# Reading a Nanobody Interface, One Substitution at a Time

The target was the beta subunit of a DNA polymerase from Verrucomicrobiota, and the sequence shown may be only one of its domains. The binder was a nanobody.

Target sequence: MLIDDRFKANAHDLCKQFGISRLYVFGSIARGEETHRSDIDFLAEFDTPSPATMPERYLGFIEEAQKRFDRPVQLMTPRMIRNPHLKRSIERDLTVIHE

Starting nanobody: QVQLQESGGGSVQAGGSLKLSCAASGRTSYIDAMGWFRQAPGQDREFVATIFRLGRAYYADSVKGRFTISRDNAKNTGYLQMNSLKPEDTAVYYCAAGVVGYDDDGDGYDYWGQGTQVTVSS

This is the structural model for those sequences.
Amino acid sequence: MLIDDRFKANAHDLCKQFGISRLYVFGSIARGEETHRSDIDFLAEFDTPSPATMPERYLGFIEEAQKRFDRPVQLMTPRMIRNPHLKRSIERDLTVIHE
Amino acid sequence: QVQLQESGGGSVQAGGSLKLSCAASGRTSYIDAMGWFRQAPGQDREFVATIFRLGRAYYADSVKGRFTISRDNAKNTGYLQMNSLKPEDTAVYYCAAGVVGYDDDGDGYDYWGQGTQVTVSS
Repeated sequence: MLIDDRFKANAHDLCKQFGISRLYVFGSIARGEETHRSDIDFLAEFDTPSPATMPERYLGFIEEAQKRFDRPVQLMTPRMIRNPHLKRSIERDLTVIHE
Repeated sequence: QVQLQESGGGSVQAGGSLKLSCAASGRTSYIDAMGWFRQAPGQDREFVATIFRLGRAYYADSVKGRFTISRDNAKNTGYLQMNSLKPEDTAVYYCAAGVVGYDDDGDGYDYWGQGTQVTVSS
């Protein structure tokens, strides 16, 4: 089971580092169906997003999360999932990790 | 700045297959999503499929099971394999790319190709 106290503690640290006000997991990790090779799917609500700061924060989160969790990381934002086809699929499994 | 160039469109008989390509250039390291949309005459542009950096893909119900989206991050190119084509799939297909960093009312696609025609005859 990947989502344990250590996972959450690392996630909280990353959210503080990159300015994330709310972080969710979804997909196989959220359903408890992960394998050793499963990606971690995150949805993040960033504090004070802006074009000047977001590329470094977004890509930095991915890089650091991959290091900490030793798995590929997919990061999405609410803007990226406004399409109804994506939103319906993703919202089914959302689990809050940090807020 | 990102530029997108579609290729691979054309005419095919119903039941046939086509593979579309979308080559991206410019600031491609910031692309998080590559997608395909289509527009038939007299209709609104509709979502077809999208694929994210790690290969997570989503499809419109109308193409699920028939179309496969993929991307090659090393070549900065996205692909749409279209199988079991129907006359209803006839449209101009647009490649789109979403980049990180925008916080607006958009749907996550910031750059668009000029489109490629796909015609499926019965």

Residues were numbered sequentially along each chain, not by an antibody scheme. The structures and the binding outcomes described here were all estimated by computation; none has been measured.

The site on the target combined greasy patches with charged spots. One helix offered Met54, Pro55, Tyr58, Leu59 and Ile62. A strand contributed Val73, Gln74 and Met76, and a further helical stretch supplied Leu86, Ser89 and Ile90. Asp41 carried negative charge, while Arg79 and Arg82 carried positive charge.

In the starting model, the nanobody's CDR2 covered the strand and the Leu86 region. Its Phe52 and Tyr58 lay against Met76 and Leu86, and Arg56 formed a salt bridge with Asp41. CDR3 placed Val100 on the target's Pro55 and Tyr58, and paired Asp104 and Asp110 with Arg79. CDR1 added Tyr30 and Asp32.

Each design below altered the template, meaning the best design so far. A substitution was carried forward only if its design was predicted to beat that template.

## 1. V100I

Binding of this binder to the target, given V100I, was predicted to stay level, so the template was unchanged. Val100, in CDR3, had rested on the target's Pro55 and Tyr58. Ile100 kept Tyr58 and exchanged Pro55 for Leu59. The backbone of neighboring Val99 gained a hydrogen bond to Arg79, while Tyr102 lost its packing there. One greasy side chain had replaced another, which probably explains the small effect.

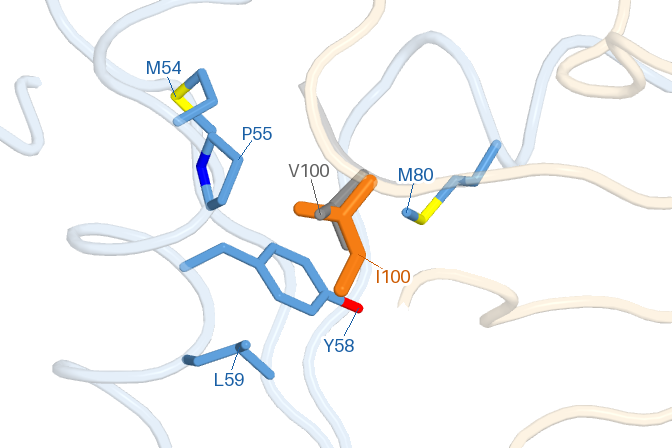
Close-up of V100I, with the old side chain gray, the new one orange and target residues including Pro55, Tyr58 and Leu59 blue. Here and below, any dashes link polar atoms that lie close in one sampled model; the text goes by what most predictions agree on, which may be fewer bonds.

## 2. Y58N and G108A

Introducing Y58N with G108A was predicted to lower binding to the target by a large margin, and the template stood. The binder's Tyr58, in CDR2, had covered Met76, Leu86, Ser89 and Ile90. Gly108, in CDR3, had only grazed Arg79. Neither new side chain could be placed reliably. Asparagine is small and polar, so it was probably a poor substitute for an aromatic ring on this greasy patch, but the pair was not separated.

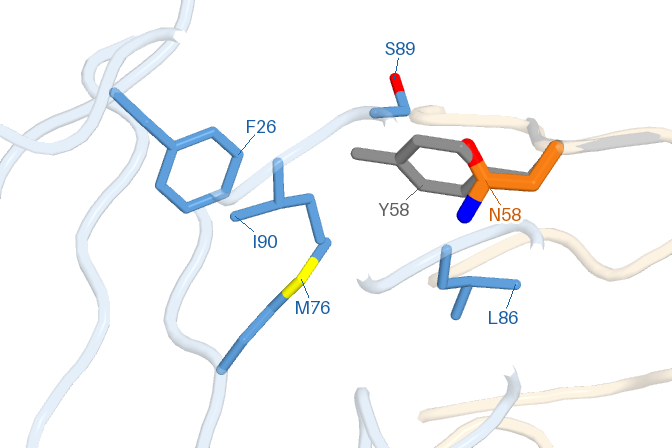
Close-up of Y58N, laid onto the earlier design's pose, near target residues Met76, Leu86, Ser89 and Ile90.

## 3. T50R and Y58F

Taken together, T50R and Y58F gave a variant predicted to bind the target less tightly than the running best, which therefore remained the template. Thr50, in CDR2, had sat against the target's Leu86, close to where the binder's Tyr58 also packed. The model offered no trustworthy position for either replacement. Arginine brought bulk and positive charge toward a greasy leucine, a plausible source of trouble. Phenylalanine kept the aromatic ring, but this design could not show its separate effect.

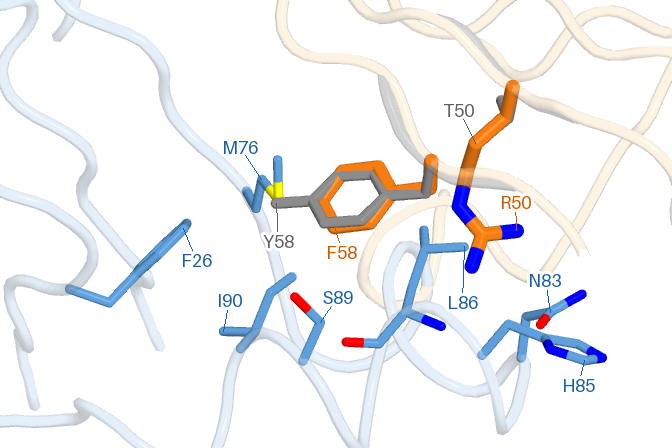
Close-up of T50R and Y58F, laid onto the earlier design's pose, near target residues Met76, Leu86 and Ile90.

## 4. Y58W and D104W

The outcome of Y58W plus D104W for engagement of the target was a predicted loss, and a large one; the template was kept. Asp104, in CDR3, had formed a salt bridge with the target's Arg79, and its backbone had hydrogen-bonded to Arg82. Tryptophan cannot supply the negative charge for that salt bridge. At position 58 it also had to fit a larger ring system against Met76 and Leu86. Neither tryptophan was placed with confidence, and the two effects could not be told apart.

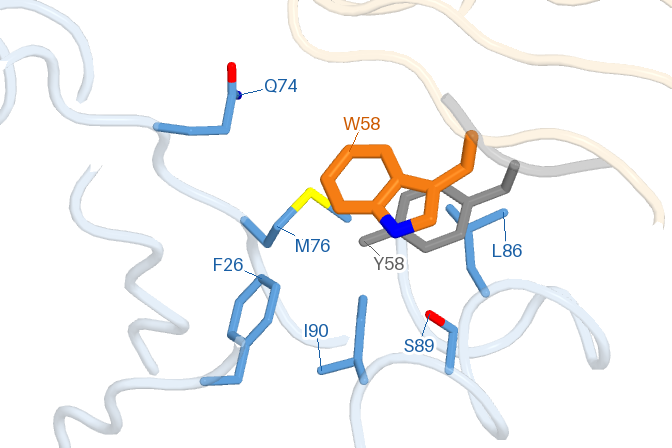
Close-up of Y58W beside target residues Met76, Leu86, Ser89 and Ile90.

## 5. D103E

The D103E variant was predicted to bind the target about as well as the running best, so the template did not change. Asp103, in CDR3, had lain against the target's Pro49. Glu103 left that proline and made only light contact with Arg79. The substitution kept the negative charge and lengthened the side chain slightly, a conservative change that fits the level result.

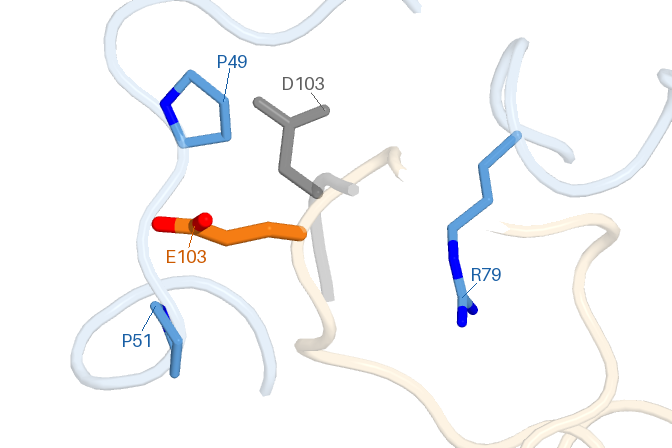
Close-up of D103E near target residues Pro49, Pro51 and Arg79.

## 6. G101S and D107I

Binding of this binder to the target, given G101S and D107I, was predicted to drop sharply, and the template stayed in place. Both residues belonged to CDR3 and had made only light contacts: Gly101 with Ser50, Pro51, Met54 and Pro55, and Asp107 with Arg79. No reliable placement emerged for Ser101 or Ile107. Isoleucine removed a negative charge near the target's arginine, which may have hurt, though the serine could equally have contributed.

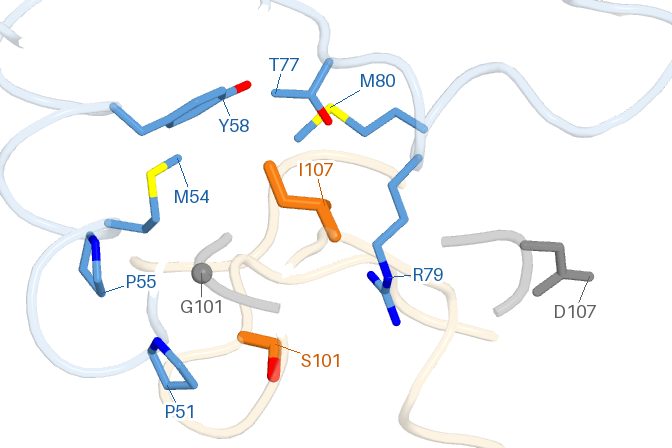
Close-up of G101S and D107I, laid onto the earlier design's pose, near target residues Pro51, Met54, Pro55 and Arg79.

## 7. T50Q

Introducing T50Q was predicted to lower binding to the target, so the template was retained. Thr50 had packed on Leu86; Gln50 merely brushed Leu86 and Met80. Elsewhere, Arg53 gained Leu59, Val100 gained Met54 and Tyr102 gained Pro51, while the binder's Tyr58 lost Ser89. Those gains evidently did not compensate. A longer, more polar side chain was probably less suited to the greasy surface around Leu86.

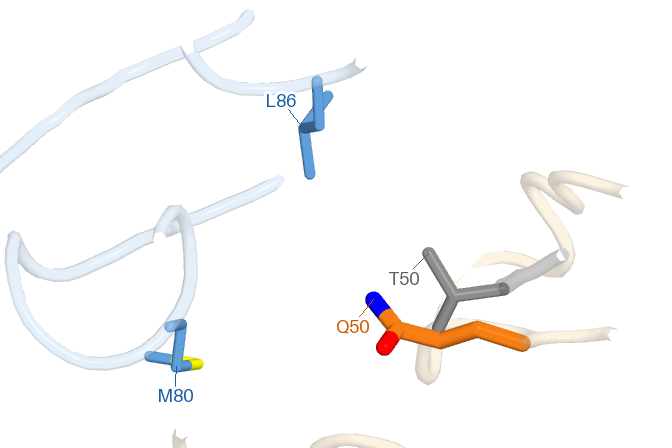
Close-up of T50Q beside target residues Met80 and Leu86.

## 8. V100A

Taken alone, the V100A variant was predicted to bind the target as tightly as the running best, leaving the template as it was. Ala100 kept contact with the target's Tyr58 but lost Pro55. Tyr102 exchanged its packing on Arg79 for a backbone hydrogen bond to the same residue. Alanine is smaller than valine but still nonpolar, which may be why the trimmed contact cost so little.

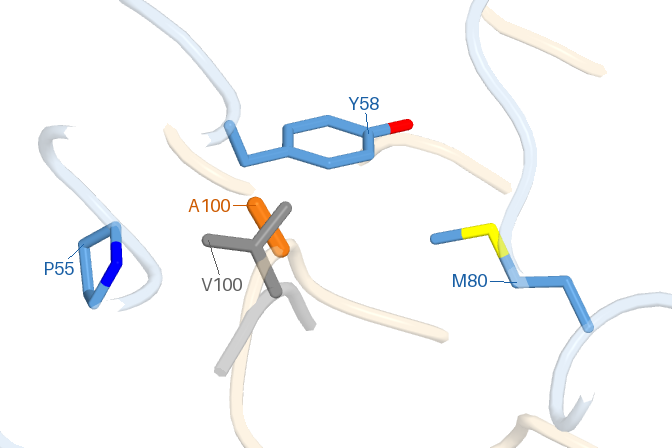
Close-up of V100A near target residues Pro55, Tyr58 and Met80.

## 9. F52I and L54T

The outcome of F52I with L54T for engagement of the target was a large predicted loss, and the template held. Both positions lie in CDR2. Phe52 had covered Gln74, Met76 and Leu86. Leu54 had packed on Pro72, Val73 and Gln74, with its backbone hydrogen-bonded to Gln74. Neither replacement was positioned dependably. Losing an aromatic ring and shortening a nearby greasy side chain probably thinned the cover over the strand, but the shares of blame remain unknown.

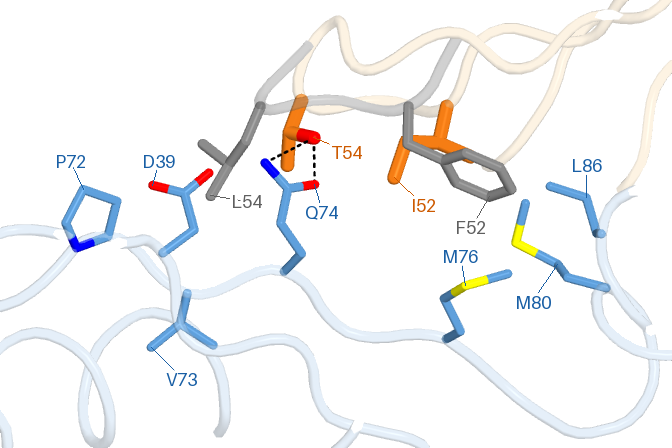
Close-up of F52I and L54T near target residues Val73, Gln74, Met76 and Leu86.

## 10. D110E

The D110E variant was predicted to bind the target less avidly than the running best, so it was not carried forward. Asp110, in CDR3, had formed a salt bridge with Arg79, and Glu110 formed one too. Arg56 even gained a salt bridge with Asp39, and the backbone of Tyr102 gained a hydrogen bond to Arg79. The listed contacts therefore do not explain the loss.

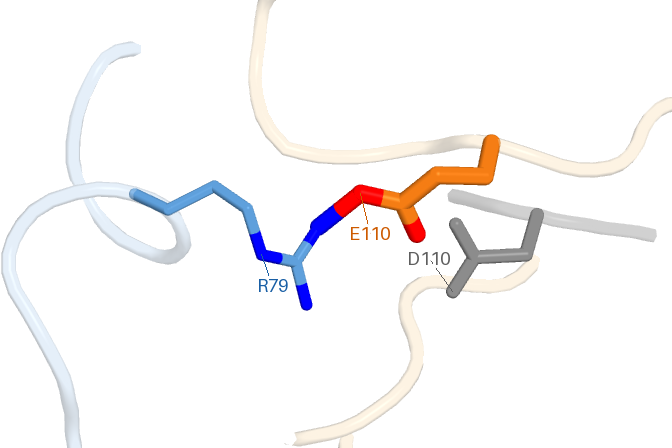
Close-up of D110E beside the target's Arg79.

## 11. R53K and V100S

Binding of this binder to the target, given R53K and V100S, was predicted to fall a long way, and the template persisted. Arg53, in CDR2, had made light contact with the target's Tyr58, Leu59 and Gln74, while Val100 had packed on Pro55 and Tyr58. Both new side chains lacked a confident placement. Since alanine at position 100 had been tolerated, serine's polarity is a more likely problem than its small size, but R53K may also have contributed.

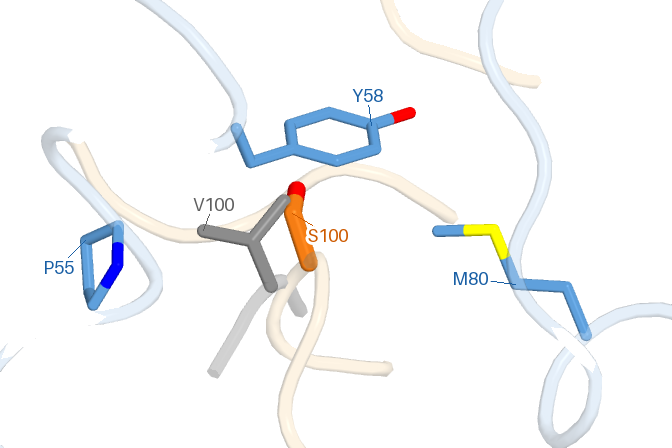
Close-up of V100S near target residues Pro55, Tyr58 and Met80.

## 12. G106K and G108K

Introducing G106K and G108K was predicted to lower binding to the target severely, so the template remained. In CDR3, Gly106 had supplied a backbone hydrogen bond to Arg82, and Gly108 had lightly touched Arg79. Neither lysine could be placed with assurance. Two long, positively charged side chains had been introduced beside two target arginines, so charge repulsion is a reasonable inference.

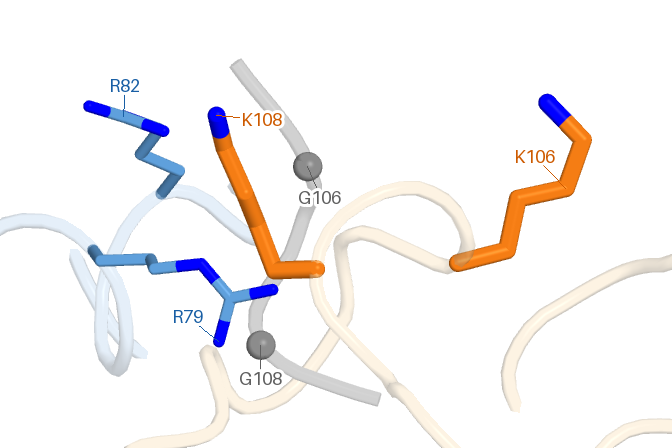
Close-up of G106K and G108K, laid onto the earlier design's pose, near target residues Arg79 and Arg82.

## 13. L54Y

Taken alone, the L54Y variant was predicted to bind the target as tightly as the running best, and the template was untouched. Leu54 had packed on Pro72, Val73 and Gln74. Tyr54 turned to Ile62 instead, while its backbone kept the hydrogen bond to Gln74. Arg53 gained Leu59, and Arg56 gained packing on Gln74 and a salt bridge with Asp39, but Phe52 lost Gln74. These exchanges may have roughly balanced.

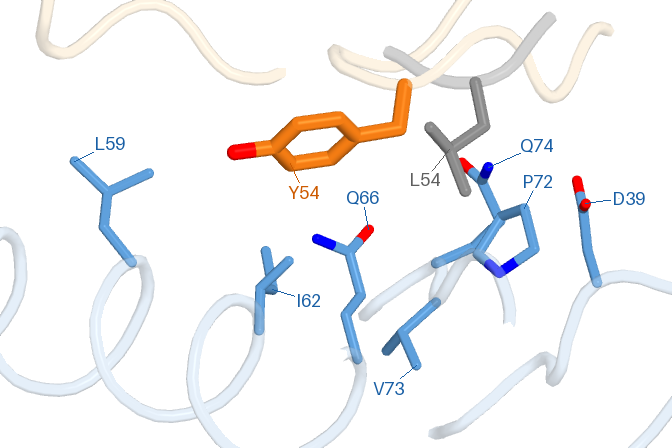
Close-up of L54Y near target residues Ile62, Pro72, Val73 and Gln74.

## 14. D32Y

The outcome of D32Y for engagement of the target was a predicted improvement, and this design became the new template. Asp32, in CDR1, had lain against the target's Tyr58 and Met80. Tyr32 kept Met80, and Val100 gained Met54. In exchange, Tyr102 lost Arg79 and Asp103 lost Pro49. An aromatic ring probably suited the greasy methionine better than a charged carboxylate did.

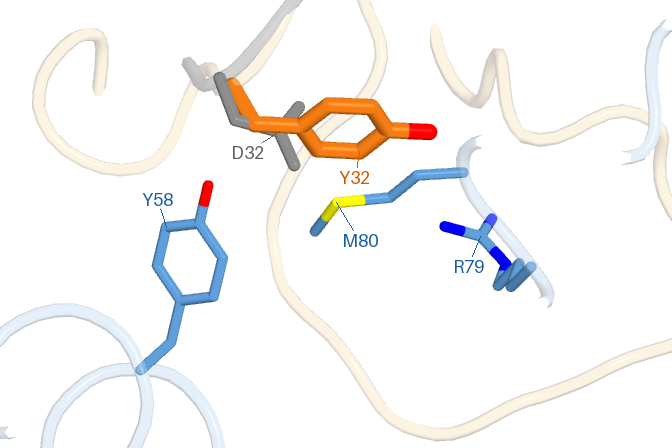
Close-up of D32Y near target residues Tyr58, Arg79 and Met80.

## 15. T50D and V100I

The variant carrying T50D and V100I, built on the D32Y template, was predicted to bind the target far less avidly than that template, which was kept. Ile100 held Met54, Pro55 and Tyr58 and added Leu59. Asp50, however, had no steady contact with the target, and Phe47, in the framework, lost His85 and Leu86. The binder's Tyr58 also lost Ser89. A negative charge facing greasy Leu86 is the likelier culprit, though the pair was not separated.

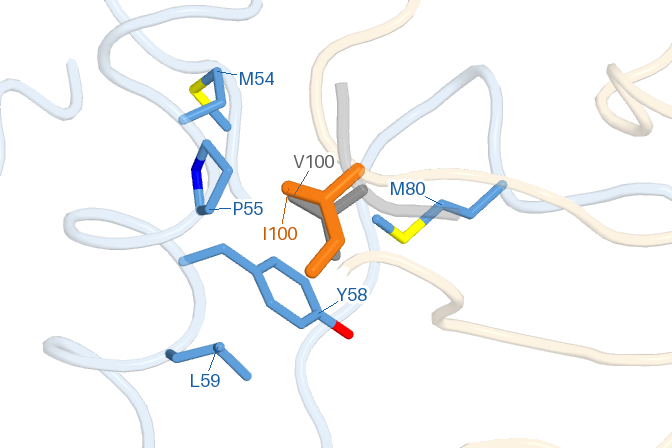
Close-up of V100I in the T50D and V100I design, near target residues Met54, Pro55, Tyr58 and Leu59.

## 16. L54Q and V100I

Binding of this binder to the target, given L54Q and V100I, was predicted to rise, and the design became the template. Gln54 gave up Pro72, Val73 and side-chain packing on Gln74 for Ile62, while its backbone kept the hydrogen bond to Gln74. Ile100 added Leu59 to the contacts valine had made. Tyr32 gained the target's Tyr58, Arg53 gained Leu59, and Phe52 exchanged Gln74 for Met80. Fuller contact with the greasy helix may have helped; neither substitution can claim the gain alone.

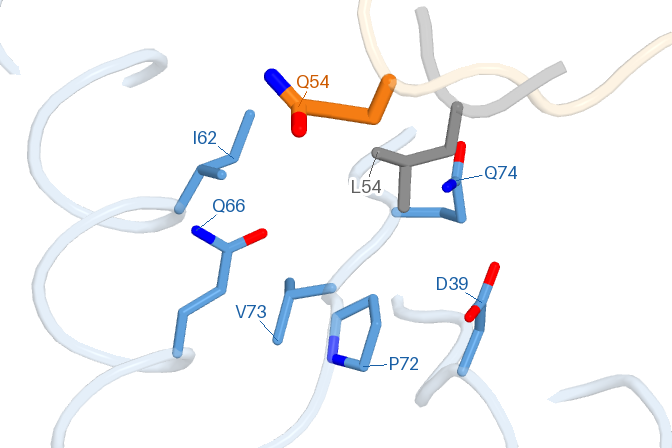
Close-up of L54Q near target residues Ile62, Pro72, Val73 and Gln74.

## 17. Y58F and D103E

Introducing Y58F and D103E was predicted to raise binding to the target, and both substitutions entered the template. Phe58 kept Met76, Leu86 and Ile90 and added Ser89. Glu103 packed on Pro49, where Asp103 had packed on Arg79. Tyr102 lost Pro49 and Ser50, but its backbone gained a hydrogen bond to Arg79. Removing a polar hydroxyl while keeping the ring plausibly suited the greasy patch, although the credit belongs to the pair.

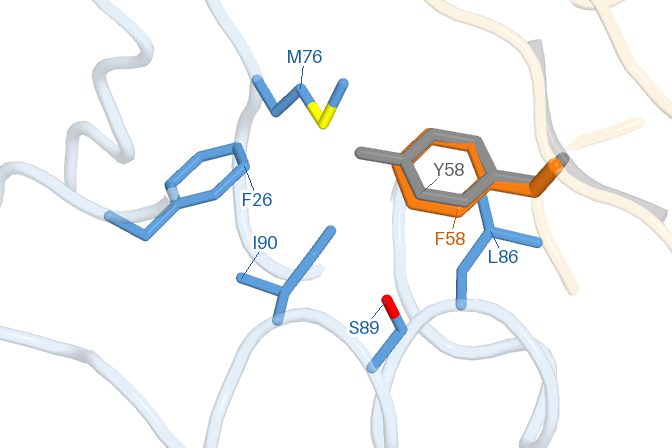
Close-up of Y58F near target residues Met76, Leu86, Ser89 and Ile90.

## The final design

This last design was the overall best, predicted to bind far better than the starting nanobody. It carried D32Y, L54Q, Y58F, V100I and D103E.

Final nanobody: QVQLQESGGGSVQAGGSLKLSCAASGRTSYIYAMGWFRQAPGQDREFVATIFRQGRAFYADSVKGRFTISRDNAKNTGYLQMNSLKPEDTAVYYCAAGVIGYEDDGDGYDYWGQGTQVTVSS

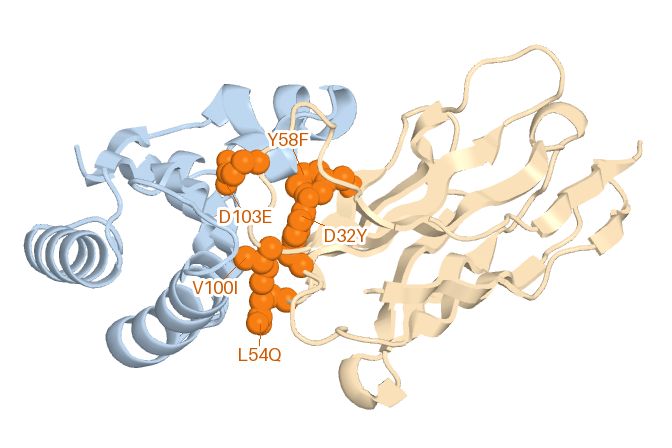
The whole final complex, with the target pale blue, the binder pale orange and the side chains that differ from the start shown as orange spheres.

## What this target wants from a binder

The predictions favor aromatic cover over the target's greasy surfaces. Position 32 did better with tyrosine than with aspartate, and Phe52 is worth keeping. At position 58, phenylalanine appeared in one winning pair and one losing pair, the latter alongside T50R; asparagine and tryptophan appeared only in losing pairs. Position 100 favors a nonpolar side chain: valine, isoleucine and alanine were comparable in the starting design, while serine came with a loss in a pair.

Position 50 favors the small threonine beside Leu86. Glutamine lowered predicted binding alone, and arginine and aspartate did so in pairs. Position 54 was more flexible: tyrosine held level, and glutamine succeeded alongside V100I.

Near Arg79 and Arg82, the predictions favor retaining Asp104 and Asp110 and avoiding added positive charge. Position 103 tolerated either acid, but position 110 did not, so a preserved salt bridge is no guarantee. The glycines at 101, 106 and 108 are best left alone, with the caution that they were altered only in combinations.